The binder covered a patch of adenylyl-sulfate kinase from Ekhidna sp. where hydrophobic side chains from helices and a strand lay among charged residues and short loops. What is described here is computed throughout: neither the structures nor the changes in binding were measured.

Target sequence: MVISLIGLSGSGKSIVGRELVDRLRERYPNTVLLDGDELRATIAPDLGHTYEDRRESEARRSKLCKLLHNQGIHVVCAGLSNYPEWRNWCRENISHYFEVYLHVPLELLEKRDRKQIYDKARQGLLDNVVGINIPFVPPEHPDITIDNIGEISVDHLAKRILDALPTDYLSFS

Starting binder, a 78-residue minibinder: GVSKEEIIERLERILDSSKSLAKKRAEKNEDNFIDFMLAAAAYTLLNDFRNGRLKPSPQLEKAIDRIEKLVEELKKKQ

The predicted pose of the binder on its target:
């Protein structure tokens, strides 16, 4: 199975993704996390952060998800998925694809702004920030939407996602 | 079952073989996408084993066997 965690920078994709993998590995040791930031050095060392670079990086990540899935590995993918064509490709080409939208209002992300990404983008000190310089294109039909507004623990969010999974998605061998 | 160290050595060989295939195809001006993706898959698993985030299991060994078989099939086409 592939679980795709979609959301803006600061939405909690990596933290929720790690919790999901840790929980899944208790019964399904054949589970991995593909974190977009960690993968960049491996699959996209030649790419920057422009619109076209992000589109190509998403293409590579999507195809890696399919390759691992076809080997009987469960994948949790934590990436900024801003390209409907690649979300659609995953849905059409990955038989057990589950799409999670981690929704955080942009104004809350800007208040949190731990890496000062949004503030620097508004000041013109960073280009190519999705949500500021590049329009964000949210999923139209996610399998589940999770509102991560800071009132709910990572543990509870991961439980909600796992409880929403079709039961046959985990029996792949 | 096989040891963690044995799995790490297998994944290291898969990674090295996949990188070598990617380089050879690039030198011949051939598409090397599959080689690059197999290298990325091996690296992802290897990193988790080295960091203690993965342990040997029959399910992981079966997946590694499949990846290894794909690499060997691609090597024979050279």
């Amino acid at each position: 199975m592939v679980i795709s965690l979609i959301g803006l920078s600061g939405s909690g994709k990596s933290i929720v993704g790690r919790e999901l993998v840790d929980r899944l590995r208790e019964r399904y040791p054949n589970t991995v996390l593909l974190d977009g930031d960690e993968l960049r050095a491996t699959i996209a060392p030649d790419l920057g952060h422009t619109y076209e670079d992000r589109r190509e990086s998403e293409a590579r990540r999507s195809k890696l998800c399919k390759l691992l899935h076809n080997q009987g590995i469960h994948v949790v993918c934590a990436g900024l998925s801003n390209y409907p064509e690649w979300r659609n490709w995953c849905r059409e080409n990955i038989s057990h694809y589950f799409e999670v939208y981690l929704h955080v209002p942009l104004e809350l992300l800007e208040k949190r702004d731990r890496k000062q990404i949004y503030d620097k983008a508004r000041q013109g000190l960073l280009d190519n920030v999705v949500g500021i310089n590049i329009p964000f294109v949210p999923p139209e039909h996610p399998d589940i939407t999770i509102d991560n507004i800071g009132e709910i623990s990572v543990d509870h969010l991961a439980k909600r996602i796992l409880d929403a999974l079709p039961t046959d998605y985990l029996s792949f061998s | 079952g096989v040891s963690k160290e044995e799995i790490i050595e297998r994944l290291e060989r898969i990674l090295d073989s996949s990188k070598s295939l990617a380089k050879k195809r690039a030198e011949k001006n051939e598409d090397n996408f599959i080689d690059f993706m197999l290298a990325a898959a091996a690296y992802t698993l290897l990193n988790d084993f080295r960091n203690g985030r993965l342990k040997p299991s029959p399910q992981l060994e079966k997946a590694i066997d499949r990846i290894e078989k794909l690499v060997e099939e691609l090597k024979k086409k050279q």

In the starting model, the binder's second helix lay across the target's V32, L34, T42, K63, L64, L67, L68 and I73, and its D48 formed a salt bridge with the target's R25. The binder's following loop met the target's R25 and P29, and its third helix ran past the target's P29, N30, Q71 and I73. Each mutant was made from the baseline, meaning the best design so far, and was compared with it.

Due to L38I/S57V/A63Y, the predicted interaction was severely undermined. In the baseline, the binder's L38 (second helix) rested on the target's L67, S57 (loop) on the target's P29, and A63 (third helix) on the target's I73. The mutant had no reliable docked position, so its contacts could not be read. A tyrosine ring needs far more room than a methyl group, which made crowding at binder position 63 plausible, but the two new β-branched side chains could also have contributed.

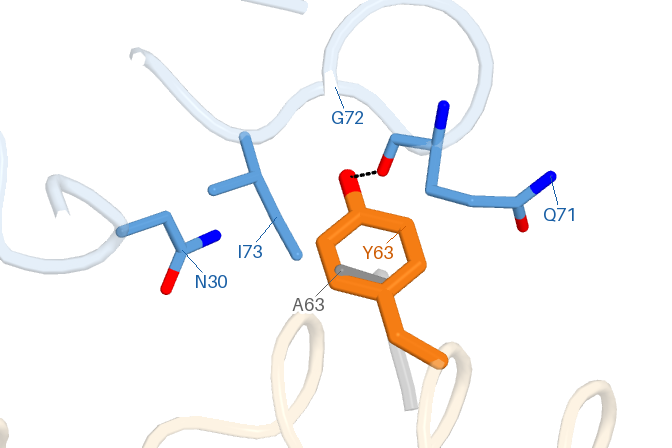
Binder edit A63Y near the target's N30, Q71, G72 and I73, with the old side chain in gray, the new one in orange and target residues in blue. Here and below, any dashes link polar atoms that lie close in one sampled model; the text counts only contacts that most of the models share.

Looking at F33L/Y43W/L60K, the computed binding verdict was strongly unfavorable. The binder's F33 and Y43, both on the second helix, had lain against the target's K63 and T42, while L60 on the third helix had covered the target's P29 and N30. No dependable model of the complex emerged. The edits shrank one aromatic side chain, enlarged another and put a charge in place of a packing leucine, and their effects could not be separated.

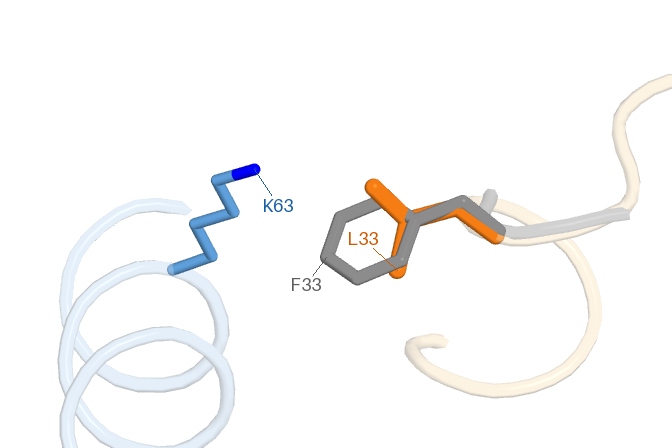
Binder edit F33L beside the target's K63, with the mutant laid onto the baseline's pose.

For the R66Y variant, the predicted strength of binding shrank sharply. The binder's R66, on the third helix, had packed against the target's Q71 and hydrogen-bonded to its backbone. With tyrosine there, the binder could not be placed with confidence. Arginine carries several hydrogen-bond donors at the end of a flexible chain, and a rigid ring with one hydroxyl probably could not reach the backbone in the same way.

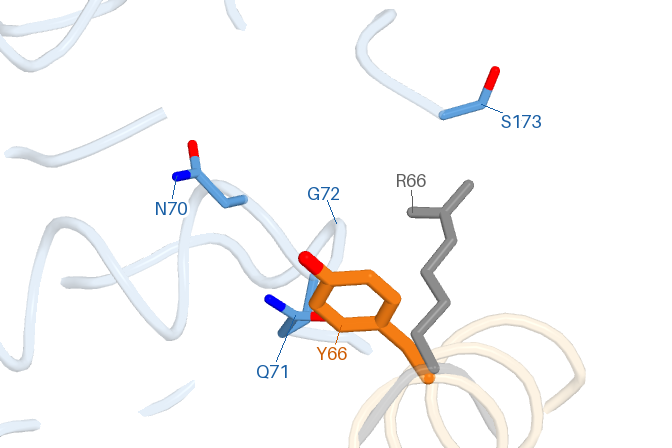
Binder edit R66Y near the target's N70, Q71, G72 and S173, with the mutant laid onto the baseline's pose.

F36W/M37W/T44E was worth a look because it badly impaired predicted binding to the target. All three sites were on the binder's second helix: F36 had no consistent target contact, M37 lay on the target's L64, and T44 sat on the target's V32 and L34. The mutant's placement was too uncertain to interpret. A carboxylate would be costly to bury against valine and leucine, and two tryptophans added considerable bulk, so either might have been responsible.

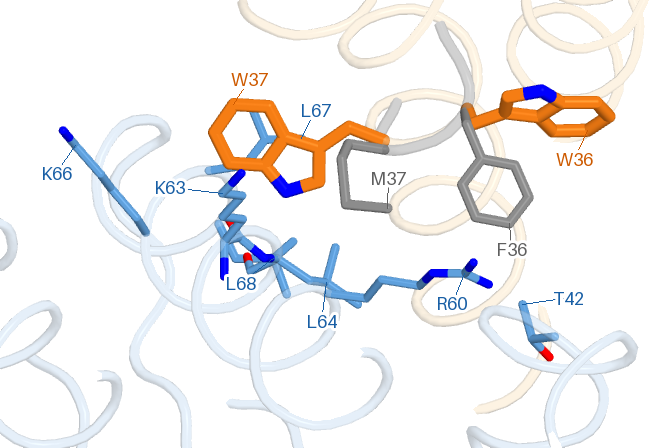
Binder edits M37W and F36W near the target's T42, R60, K63, L64 and L67, with the mutant laid onto the baseline's pose.

Our calculations indicated that F33D/T44M/I67Q heavily disfavored complex formation with the target. The binder's D33 traded the phenylalanine's packing on the target's K63 for a salt bridge to it. M44 kept the target's V32 and L34 and added L39, and Q67, on the third helix, lay on the target's Q71 as the isoleucine had. Elsewhere, the binder's L60 lost the target's N30. These mostly reasonable contacts did not explain so large a drop, and no single edit could be blamed.

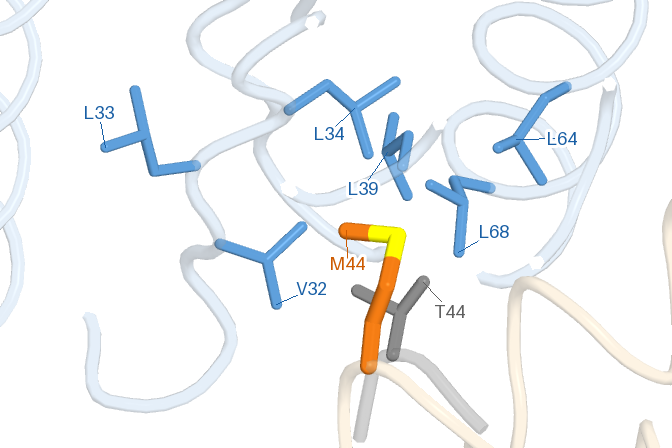
Binder edit T44M among the target's V32, L34, L39, L64 and L68.

Due to F33E, the modelled interaction was reinforced. Like phenylalanine, the binder's E33 packed against the target's K63, but it also formed a salt bridge with it. Glutamate is one methylene longer than aspartate, which may have let it lie along the lysine's hydrocarbon stem while pairing with the charged tip. The aspartate in the previous mutant had made only the salt bridge, although its companion edits clouded that comparison. F33E was carried into the baseline.

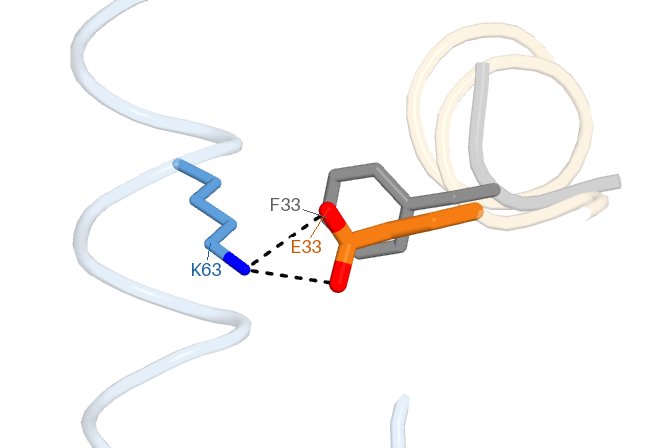
Binder edit F33E beside the target's K63.

Looking at A40T/T44I/L70I, the predicted binding verdict was neutral. On the binder's second helix, T40 kept the alanine's contact with the target's L64 and added T42, while I44 kept the target's V32 and L34 and added L39. Binder position 70, on the third helix, went from grazing the target's L67 and Q71 to grazing only Q71. The binder's A41 also came away from the target's L68. Gains and losses may have cancelled, and the baseline stayed as it was.

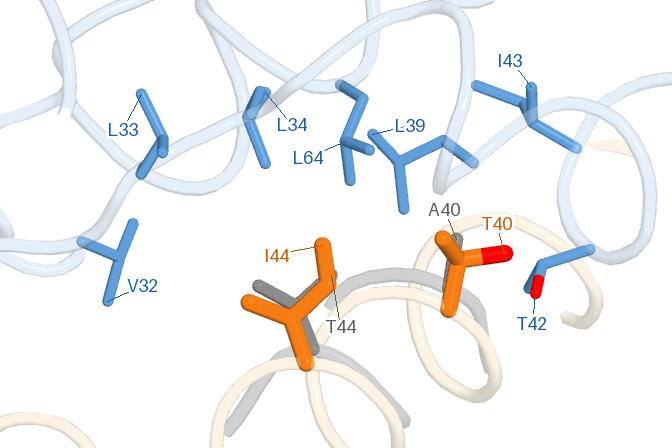
Binder edits T44I and A40T near the target's V32, L34, L39, T42 and L64.

For the R66A variant, the computed strength of binding fell steeply. Alanine removed the chain that had packed on the target's Q71 along with the group that had bonded to its backbone, and no trustworthy docking remained. Since both a large ring and a small methyl group had now cost so much at binder position 66, the likely explanation was the loss of arginine's particular reach and hydrogen bonding.

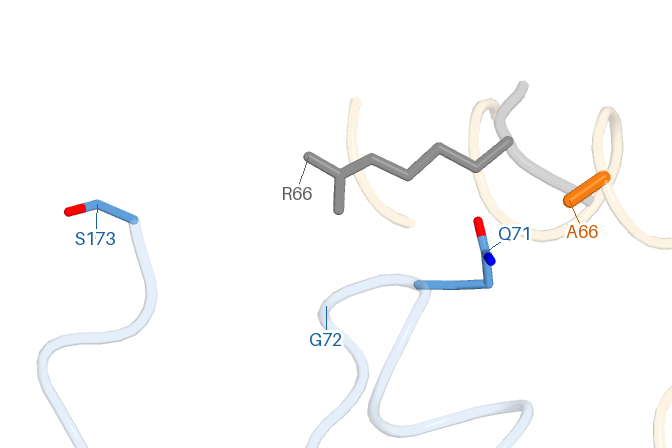
Binder edit R66A near the target's Q71, G72 and S173.

A63I deserved attention because it greatly weakened predicted binding to the target. The binder's A63 had sat against the target's I73, and with isoleucine in its place the complex had no well-defined arrangement. A larger hydrophobic residue can look attractive opposite an isoleucine, but the third helix apparently approached too closely to admit one. That reading also fitted the earlier mutant containing A63Y.

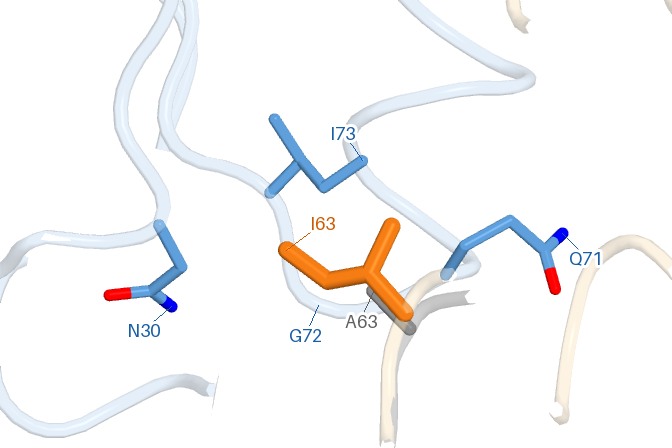
Binder edit A63I near the target's N30, Q71, G72 and I73, with the mutant laid onto the baseline's pose.

Our calculations indicated that A40K strongly disfavored complex formation. The binder's A40 had rested on the target's L64. The lysine instead lay against the target's T42 and I43 and hydrogen-bonded to the backbone of the latter, and the whole binder shifted. Its M37 lost the target's L64 and its A41 lost the target's L68. The new hydrogen bond, and the removal of a like-charge approach between the binder's R53 and the target's R18, evidently did not compensate. The site seemed able to take threonine but not a long, charged chain.

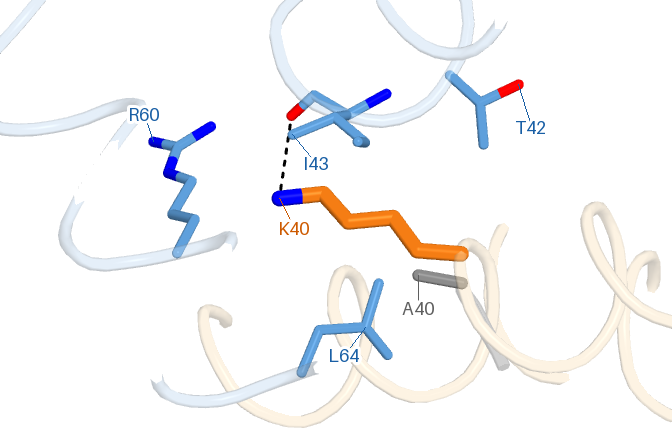
Binder edit A40K near the target's T42, I43, R60 and L64.

Due to T44I, the predicted interaction was strengthened. The binder's threonine had touched the target's V32 and L34, whereas the isoleucine packed on the target's L34, L39 and L64. The binder's A41 lost the target's L68. Isoleucine keeps threonine's β-branching but has no hydroxyl to bury, which probably suited this cluster of leucines. The result also suggested that A40T, L70I or both had masked the benefit earlier. T44I joined F33E in the baseline.

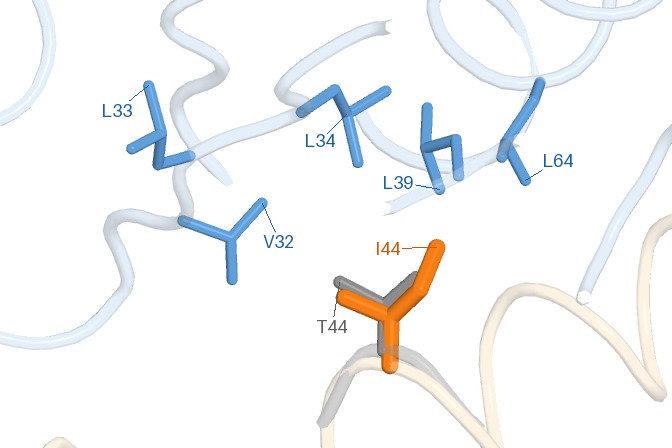
Binder edit T44I among the target's V32, L34, L39 and L64.

Looking at M37G, the modelled binding verdict was unfavorable. In this baseline the binder's M37 packed on the target's K63 and L64, while glycine only brushed the target's L64 and L67. Removing the side chain presumably left hydrophobic surface uncovered, and glycine also tends to destabilize the middle of a helix.

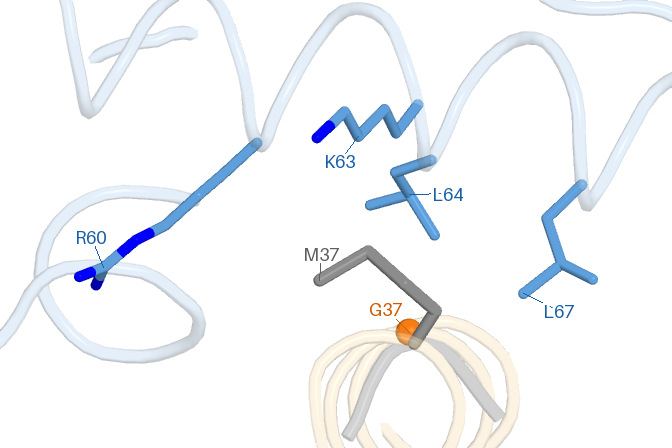
Binder edit M37G near the target's R60, K63, L64 and L67.

For the L54M variant, the predicted strength of binding persisted at about the same level. The leucine in the binder's loop had packed on the target's R25, and methionine spread into glancing contacts with the target's R25, P29, T31 and V32. The binder's I44 lost the target's L39. Trading a firm contact for light ones appeared to make little difference, and the edit was not adopted on its own.

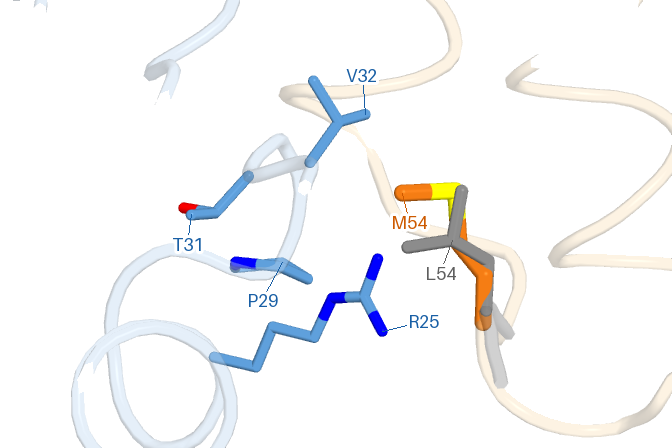
Binder edit L54M near the target's R25, P29, T31 and V32.

Y43K/L54M/L60M was worth a look because it improved predicted binding to the target. The binder's K43 lay on the target's T42 as the tyrosine had, and M54 made the same light contacts as before. M60 kept the leucine's contact with the target's N30 and also reached the target's I73. Elsewhere, the binder's R53 gained a salt bridge with the target's E38, and its I44 lost the target's L39.

L54M alone had been neutral, so the gain probably involved one or both of the other edits. Methionine's flexible chain may have fitted better against the target's I73, or lysine may have suited the surface near the target's acidic E38, but neither edit was isolated. All three entered the baseline.

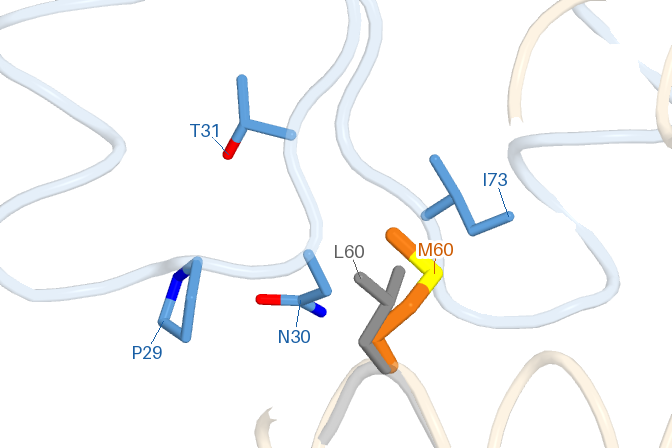
Binder edit L60M near the target's P29, N30, T31 and I73.

Our calculations indicated that L45Y disfavored complex formation with the target. The binder's L45, on the second helix, had packed on the target's I73. Tyrosine kept that contact, added the target's V32 and hydrogen-bonded to the target's N30, but the rest of the interface changed. The binder's A40 lost the target's L64, its Q59 lost the target's P29, and the salt bridge from its R53 to the target's E38 broke. The binder's F36 and E33 picked up the target's P45 and R60, respectively, but E33 also came close to the like-charged E56 of the target. The ring seemed to win local contacts at the expense of the overall fit.

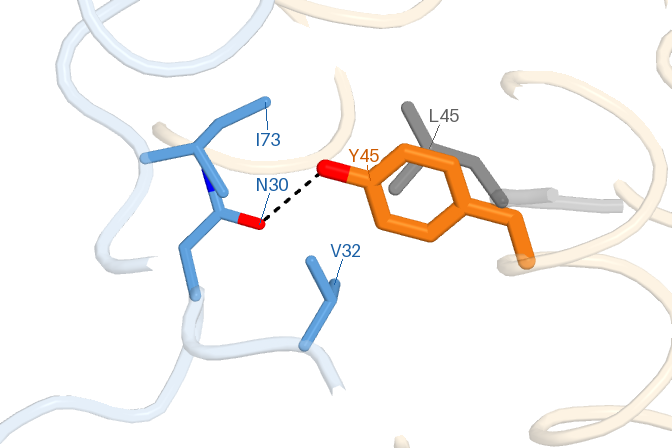
Binder edit L45Y near the target's N30, V32 and I73.

With L45I/M54Q/S57M, the predicted interaction was essentially undisturbed. The binder's I45 only skimmed the target's V32 and I73, where leucine had packed on I73. Q54 exchanged the methionine's light contacts for a hydrogen bond to the backbone of the target's P29, and M57 lay on that proline as the serine had. The binder's A41 regained the target's L68, and its I44 regained the target's V32. These gains may have offset looser packing at binder position 45, and none of the edits was kept.

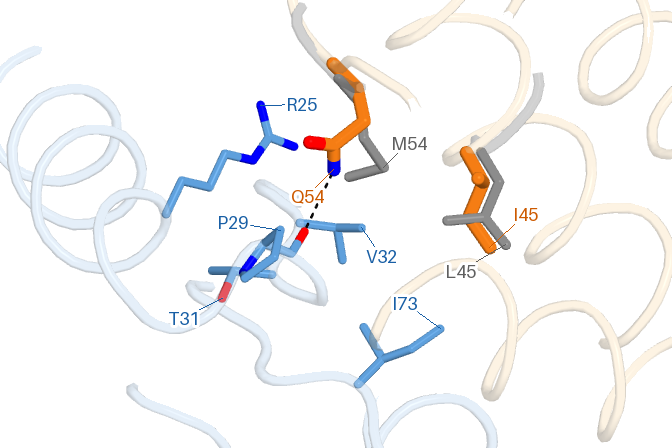
Binder edits M54Q and L45I near the target's R25, P29, T31, V32 and I73.

Looking at I67A, the computed binding verdict was neutral. The binder's I67 had packed on the target's Q71, and the alanine instead hydrogen-bonded to that residue through its own backbone. The binder's A41 gained the target's L68 while its A40 lost the target's L64. The isoleucine side chain thus appeared dispensable, unlike the arginine next to it, and the baseline was unchanged.

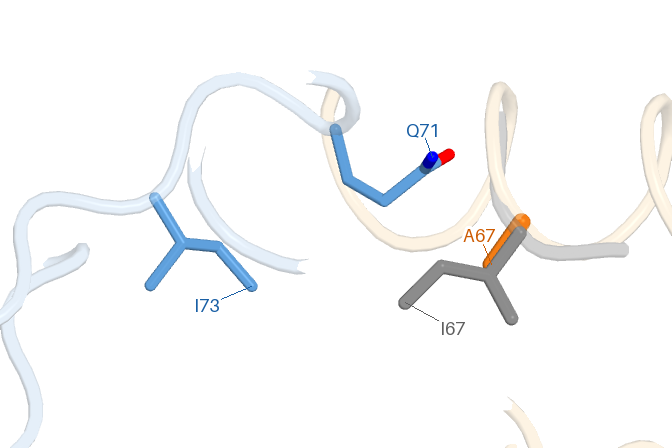
Binder edit I67A near the target's Q71 and I73.

The best design overall was F33E/Y43K/T44I/L54M/L60M. It was predicted to bind far better than the starting design, and its interface was modelled with confidence.

Final binder: GVSKEEIIERLERILDSSKSLAKKRAEKNEDNEIDFMLAAAAKILLNDFRNGRMKPSPQMEKAIDRIEKLVEELKKKQ

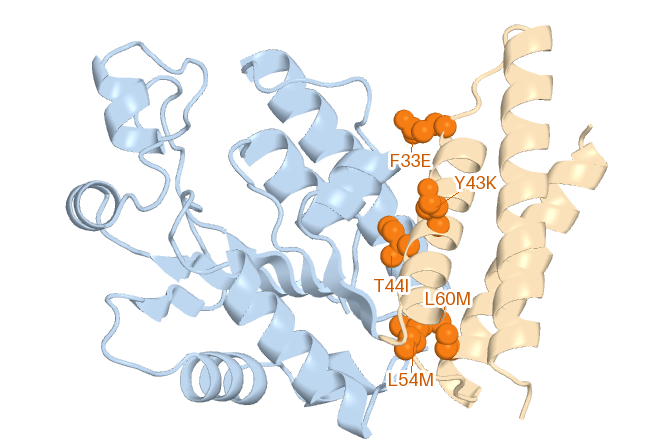
The whole final complex, with the target in pale blue, the binder in pale orange and the side chains that differ from the start as orange spheres.

Against this target, the predictions favored a second helix that covered the hydrophobic patch with aliphatic side chains: isoleucine at binder position 44 on the target's L34 and L64, methionine at 37 on the target's K63 and L64, and leucine at 45 on the target's I73. They favored glutamate at binder position 33, packing and pairing with the target's K63, and arginine at 66, bonding to the backbone of the target's Q71. Lysine at binder position 43 and methionine at 60 were supported only as part of a group. The final model also held salt bridges from the binder's D48 and R53 to the target's R25 and E38, though neither binder residue was edited.

The predictions favored keeping binder positions 40 and 63 small, opposite the target's L64 and I73, while 54 and 67 tolerated change. They argued against replacing the arginine at binder position 66, adding bulk at 63, and using lysine at 40, glycine at 37 or tyrosine at 45. A new hydrogen bond was a poor trade when it came with lost packing elsewhere on the interface.